The binder covers a surface of helices and loops on a probable 2-phosphosulfolactate phosphatase from Bacteroidota. The binder itself is a 76-residue minibinder with two helices joined by a long loop.

Target sequence: MTVDICLSPVLYPHYQQENDLVVVADIFRATTTMCTAFNNGAAAIIPVADIEEARRYRAEGYLVGAERKTRRVEFADFGNSPFEYRPEIVAGREIVFTTTNGTRAIEAAKDCDRLLIGAFSNIDVVADACFSSGKRVVVLCAGWNGRVNLEDTLFGGALLERLSKRDEVVFGSDAARIALELWGKANRSPLDYLKKSDHYSRLTASGVEGDAAYCLQQNTAPVLPCYNRENGKLTLLR

Starting binder sequence: RLSEEAREQIDEYYRQQLESYQSYMDKYEENGPDYDLKSLGVSSLSFASAEEFYRWAQERYENALRNYEEFRREYQ

The binder's N-terminus lies by target Leu191, Lys195 and Glu209. Its first helix runs past target Gly210, Phe83 and Tyr214 toward Asn40 and Pro87, while its second helix meets target Asn39, Gln217 and Thr220. All structures and binding outcomes here are computational predictions, with nothing measured in an assay. Every substitution is in the binder, and each design is built on and compared with the best design so far.

Glu5Ala leaves the modelled interface about as good as at the start and is not kept. Neither side chain at this first-helix position makes steady contact with the target. Binder Gln9 trades a hydrogen bond to the target's Gly207 backbone for one to Asp211, apparently an even exchange.

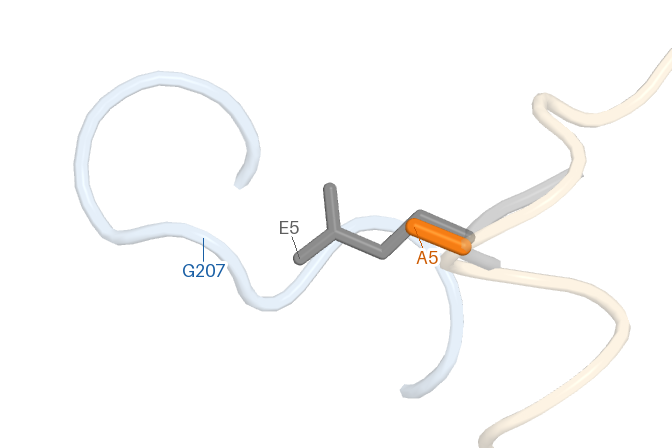
Glu5Ala near target Gly207, with the old side chain in gray, the new one in orange and target residues in blue. Here and below, any dashes link polar atoms that lie close in one sampled model; some don't hold up in repeat predictions, and the text doesn't count them.

Leu2Thr is predicted to impair binding and is dropped. Leucine in the N-terminal loop rests against target Leu191 and Ala213, whereas the shorter, more polar threonine finds no lasting contact. Binder Ile10 also shifts from target Phe83 and Gly210 to Ala213 and Tyr214, suggesting that the leucine helps seat the start of the helix.

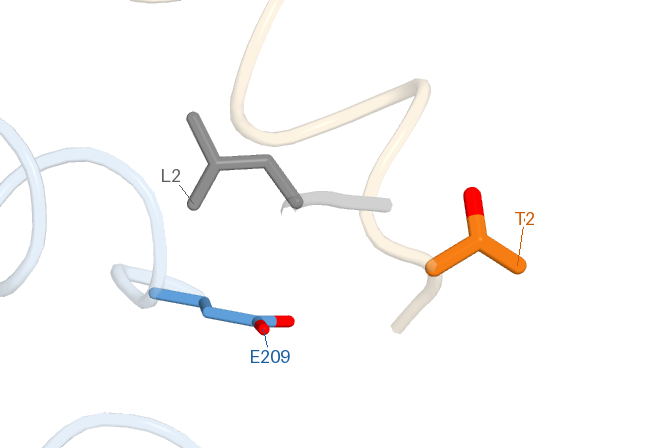
Leu2Thr beside target Glu209, with the old binder laid onto the new pose.

Gln9Ala/Tyr21Lys scores level with the starting design, which stays. Ala9 gives up the glutamine's hydrogen bonds to the backbone of target Gly207 and Gly210. Lys21 only grazes target Asn39 and Asn40, where tyrosine bonded to Asn40 and lay against Pro87. New hydrogen bonds, from binder Tyr13 to target Tyr214 and binder Asn63 to the target's Asn219 backbone, may compensate.

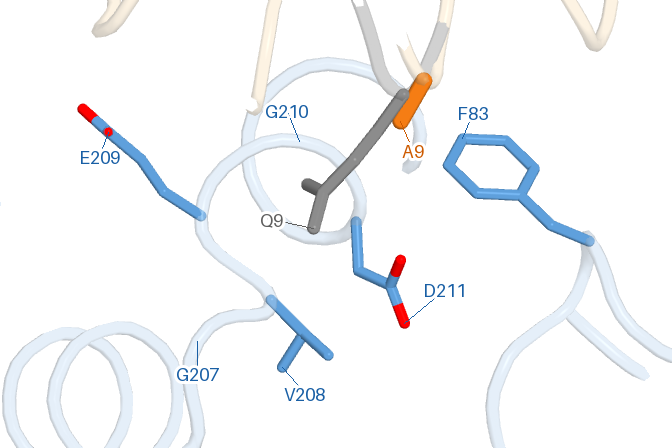
Gln9Ala with target Phe83 and the stretch from Gly207 to Asp211.

With Ala6His/Gln9Gly, the modelled interface deteriorates sharply, and the pair is discarded. His6 keeps the alanine's contact with target Glu209 and adds a hydrogen bond to it, but Gly9 makes no steady contact, and binder Arg1 and Ser3 lose their bonds to target Lys195 and Glu209. Since alanine was tolerated at position 9, losing the glutamine is unlikely to be the whole story. Histidine may crowd the target, or glycine may loosen the helix.

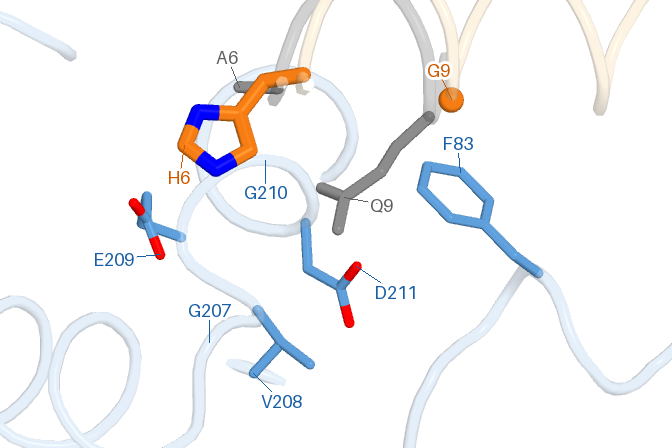
Ala6His/Gln9Gly against target Phe83 and Gly207 through Asp211.

Tyr75Phe makes no appreciable difference to predicted binding and is not adopted. Near the end of the second helix, phenylalanine preserves the tyrosine's contact with target Leu191 and also reaches Gln217. The hydroxyl seems dispensable for this nonpolar contact.

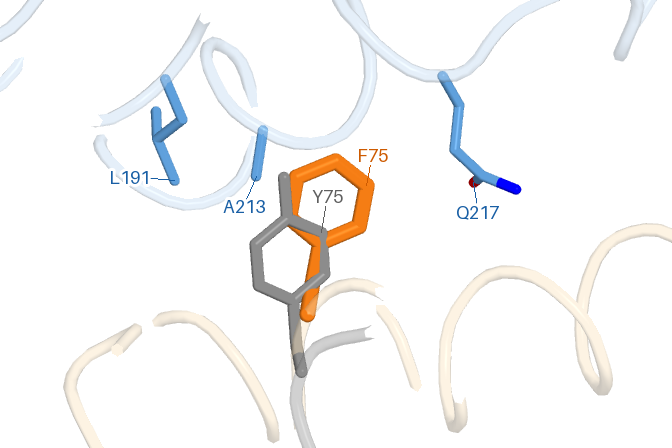
Tyr75Phe among target Leu191, Ala213 and Gln217.

Asn63Ala performs like the starting design in silico, so the asparagine remains. In this pose it merely brushes target Asn39, Asn219, Thr220 and Pro222 from the second helix. Alanine makes no steady contact, but there was probably little to lose.

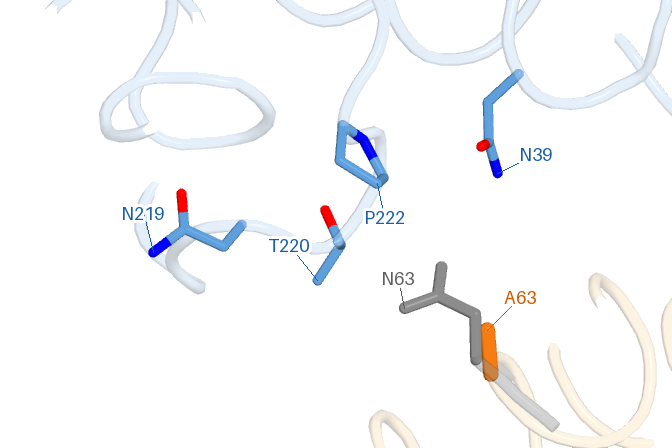
Asn63Ala facing target Asn39, Asn219, Thr220 and Pro222.

Ile10Lys is predicted to destabilize the complex severely and is set aside. Isoleucine sits on the first helix against target Phe83 and Gly210, and with lysine the binder can no longer be placed reliably. There are no new contacts to interpret, but burying a charge between an aromatic ring and a glycine would likely be costly.

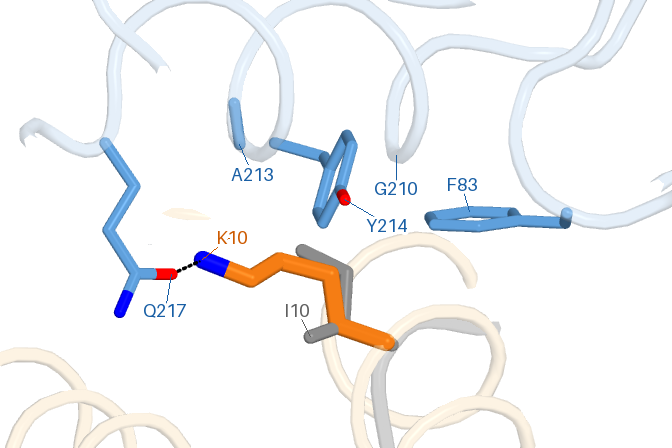
Ile10Lys with target Phe83, Gly210, Ala213, Tyr214 and Gln217.

Tyr14Pro scores far below the starting design and goes no further. The tyrosine's hydrogen bond to target Gln217 disappears, as does the backbone bond from binder Asn67 to that same residue. Proline has no steady contact of its own, and because it lacks a backbone amide hydrogen, it probably also disturbs the first helix.

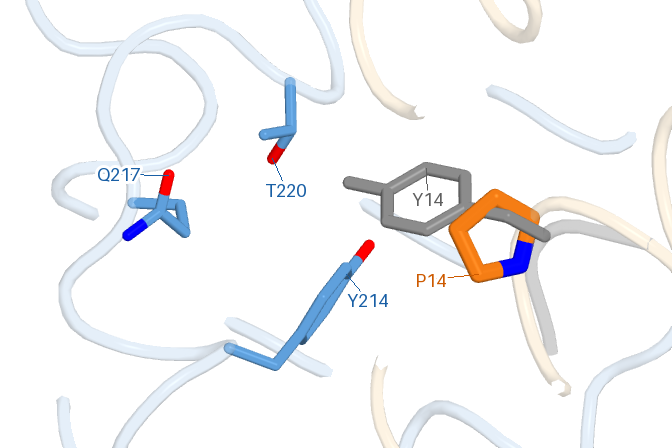
Tyr14Pro near target Tyr214, Gln217 and Thr220.

Ala6Tyr/Ser46Val underperforms in silico and is not retained. Tyr6 leaves the alanine's partner, target Glu209, to hydrogen-bond with Val208 and Asp211 and lie against Gly210. Val46, in the connecting loop, loses the serine's faint contact with target Gly41, Ala43 and Gly92. Meanwhile binder Arg1, Leu2 and Ser3 let go of target Lys195, Leu191 and Glu209, respectively. This echoes the His6 design and suggests that a ring at position 6 displaces the N-terminus, though neither ring was tried alone.

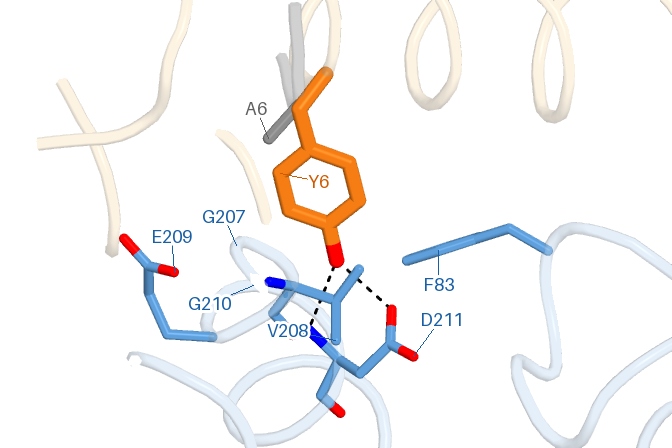
Ala6Tyr with target Phe83 and Gly207 through Asp211, the old binder laid onto the new pose.

Gln9Ile/Tyr13Ala is predicted to impair binding heavily and is discarded. No trustworthy pose emerges. Isoleucine cannot make the glutamine's side-chain hydrogen bonds, and alanine removes a ring that lay against target Phe83 and Tyr214 and bonded to Asn40. The tolerance of Ala9 makes the missing tyrosine the likelier cause, but a branched residue at position 9 could contribute.

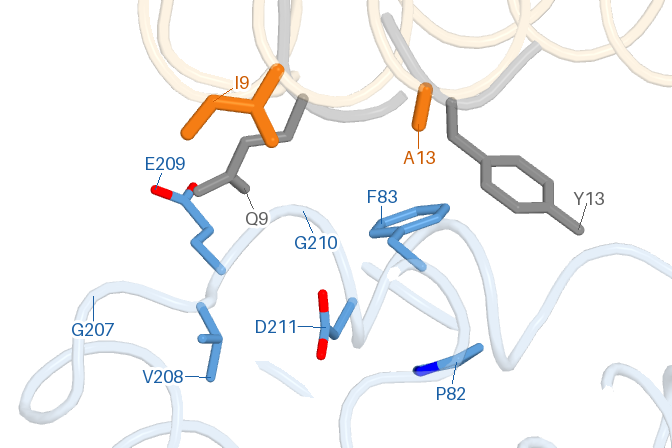
Gln9Ile/Tyr13Ala with target Pro82, Phe83 and Gly207 through Asp211.

With Tyr21Trp, the modelled interface improves, and this becomes the best design so far. Tryptophan forgoes the tyrosine's hydrogen bond to target Asn40 and lies against both Asn40 and Pro87. On the second helix, binder Trp56 gains contact with target Val223 and Asn39, including a hydrogen bond to the Asn39 backbone. The broader ring may help both helices settle here, outweighing the bonds that binder Gln9 and Tyr13 lose to target Gly207 and Asn40.

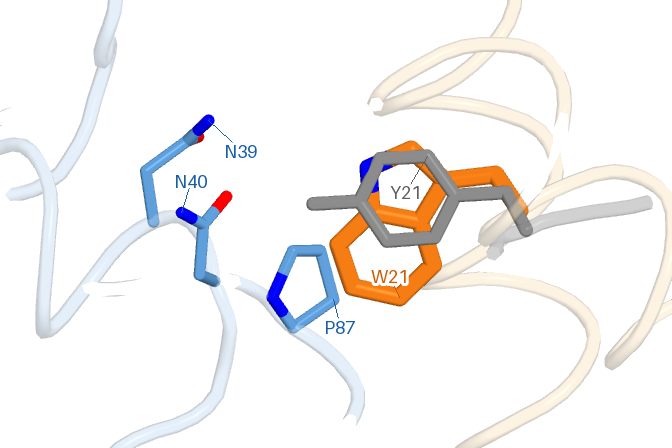
Tyr21Trp beside target Asn39, Asn40 and Pro87.

Arg1Ile/Phe71Tyr scores about the same as the Trp21 design and is not carried forward. In that design Arg1 forms a salt bridge with target Asp192, a hydrogen bond to Ser189 and a backbone bond to Lys195, while isoleucine only skims the area. Either ring at position 71 makes marginal contact with target Gln217. The arginine's polar contacts seem to be worth little, perhaps because water competes for them at the chain's end.

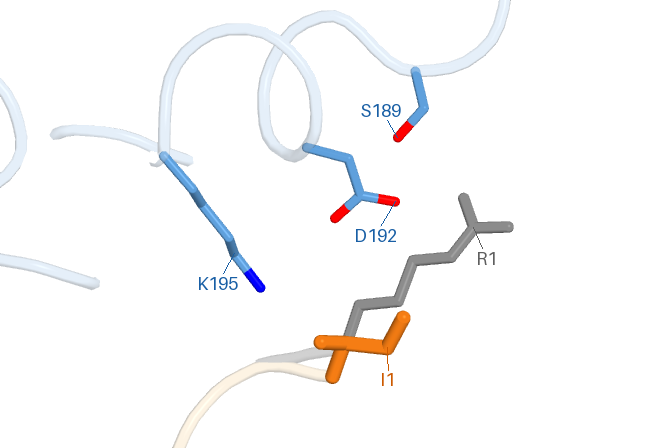
Arg1Ile near target Ser189, Asp192 and Lys195.

Arg1Ser/Ile10Val outperforms the Trp21 design in silico, and both substitutions join Trp21 in the best design so far. Ser1 sheds the salt bridge and uses its backbone to hydrogen-bond with target Asp192 and Lys195. Val10 keeps the isoleucine's contact with target Gly210. Binder Gln9 regains its bond to the target's Gly207 backbone and settles against Gly210, and binder Tyr14 now rests on target Gln217. Smaller side chains may let this end sit closer, but the credit cannot be divided between them.

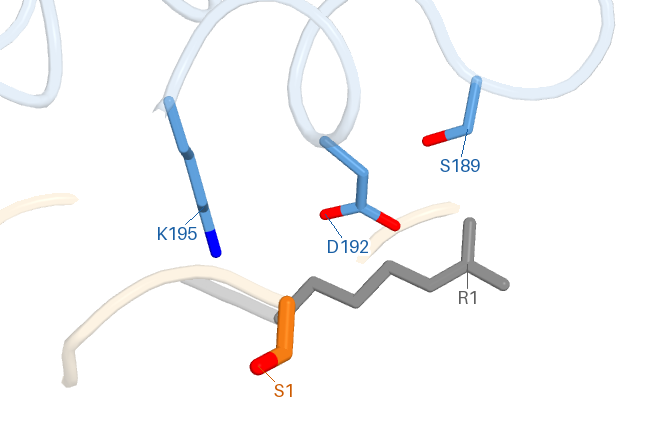
Arg1Ser near target Ser189, Asp192 and Lys195.

Asn67Ser is predicted to leave the complex about as stable as before and is not taken up. Serine loses the asparagine's contact with target Thr220 but keeps the hydrogen bond to Gln217. That bond comes from the second helix's backbone, which probably explains why the smaller side chain is tolerated.

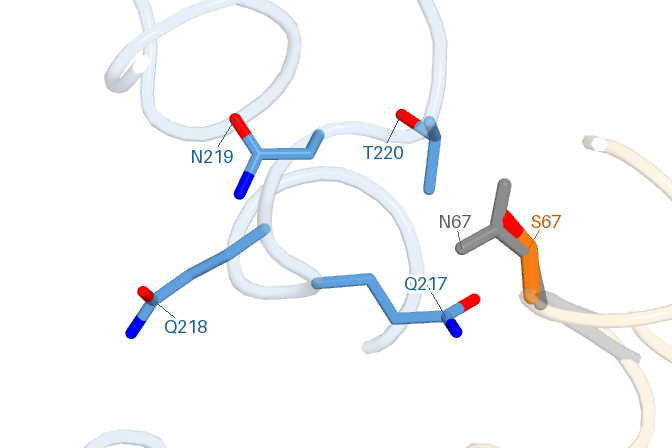
Asn67Ser along target Gln217, Gln218, Asn219 and Thr220.

Asn63Gln/Tyr75Leu scores below the best design so far and is dropped. By now Asn63 hydrogen-bonds to the backbone of target Asn219 and Thr220. The longer glutamine bonds to Asn39 instead, while staying against Pro222. Leu75 loses the contact with target Leu191 that both tyrosine and phenylalanine made. Either change could be responsible, and the earlier tolerance of Ala63 settles little, because the asparagine was hardly engaged then.

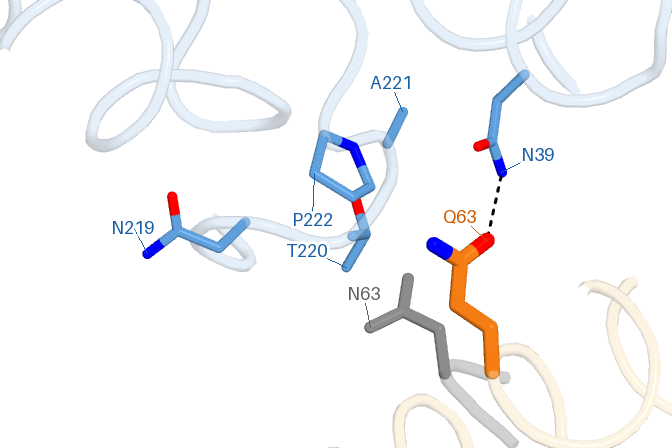
Asn63Gln with target Asn39 and Asn219 through Pro222.

Ser1Lys/Trp21Leu leaves predicted binding essentially unchanged and is not kept. Lys1 retains the backbone bond to target Lys195 but not the one to Asp192. Leu21 holds on to target Pro87 and releases Asn40, which regains a hydrogen bond from binder Tyr13. That may offset the smaller side chain, so tryptophan does not appear essential in this background.

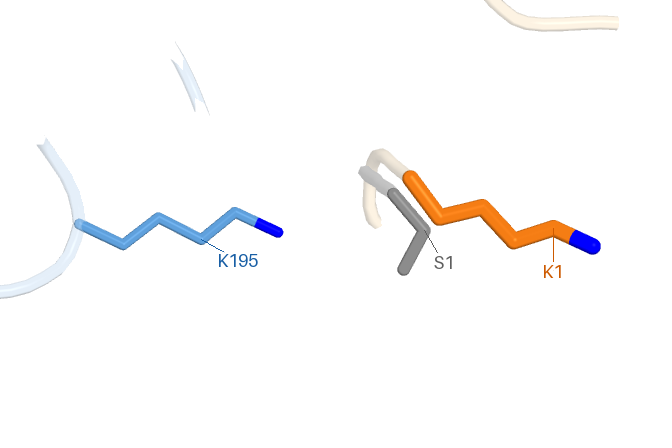
Ser1Lys beside target Lys195.

The best design overall carries Arg1Ser/Ile10Val/Tyr21Trp. It scores far above the starting design, and its interface is predicted with confidence.

Final binder sequence: SLSEEAREQVDEYYRQQLESWQSYMDKYEENGPDYDLKSLGVSSLSFASAEEFYRWAQERYENALRNYEEFRREYQ

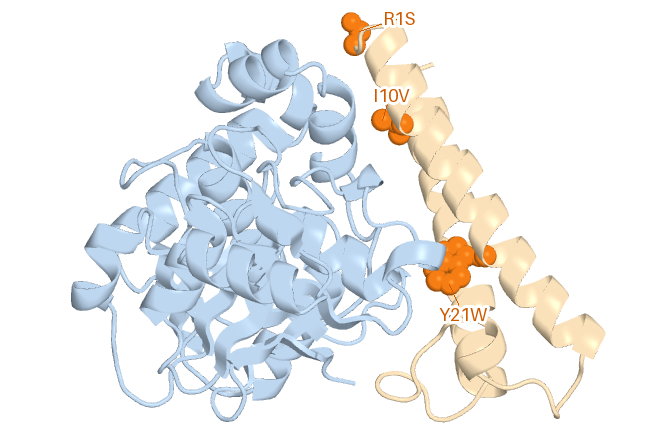
The final complex, with the target in pale blue, the binder in pale orange and the side chains that differ from the start as orange spheres.

The predictions favor a binder whose first helix lies snugly over target Gly210, Phe83 and Tyr214. That means a compact nonpolar side chain at binder position 10, valine or isoleucine, and probably tyrosine at 13 and a small residue at 6. Leucine at 2 covers target Leu191 and Ala213, and tyrosine at 14 engages Gln217. At 21, tryptophan against target Asn40 and Pro87 is preferred to tyrosine, although leucine and lysine were each tolerated in a pair. The second helix contributes Trp56 by target Asn39 and Val223, never itself varied, and seems best served by asparagine at 63 and an aromatic ring at 75 against target Leu191. Positions 1, 5, 67 and 71 look permissive, and position 1 needs no salt bridge.

The predictions argue most clearly against lysine at 10, proline at 14 and threonine at 2. Less certainly, since these came only in pairs, they disfavor rings at 6, glycine or isoleucine at 9, alanine at 13, glutamine at 63 and leucine at 75. Across these models, close packing on an intact helix appears to matter more than the addition of polar contacts.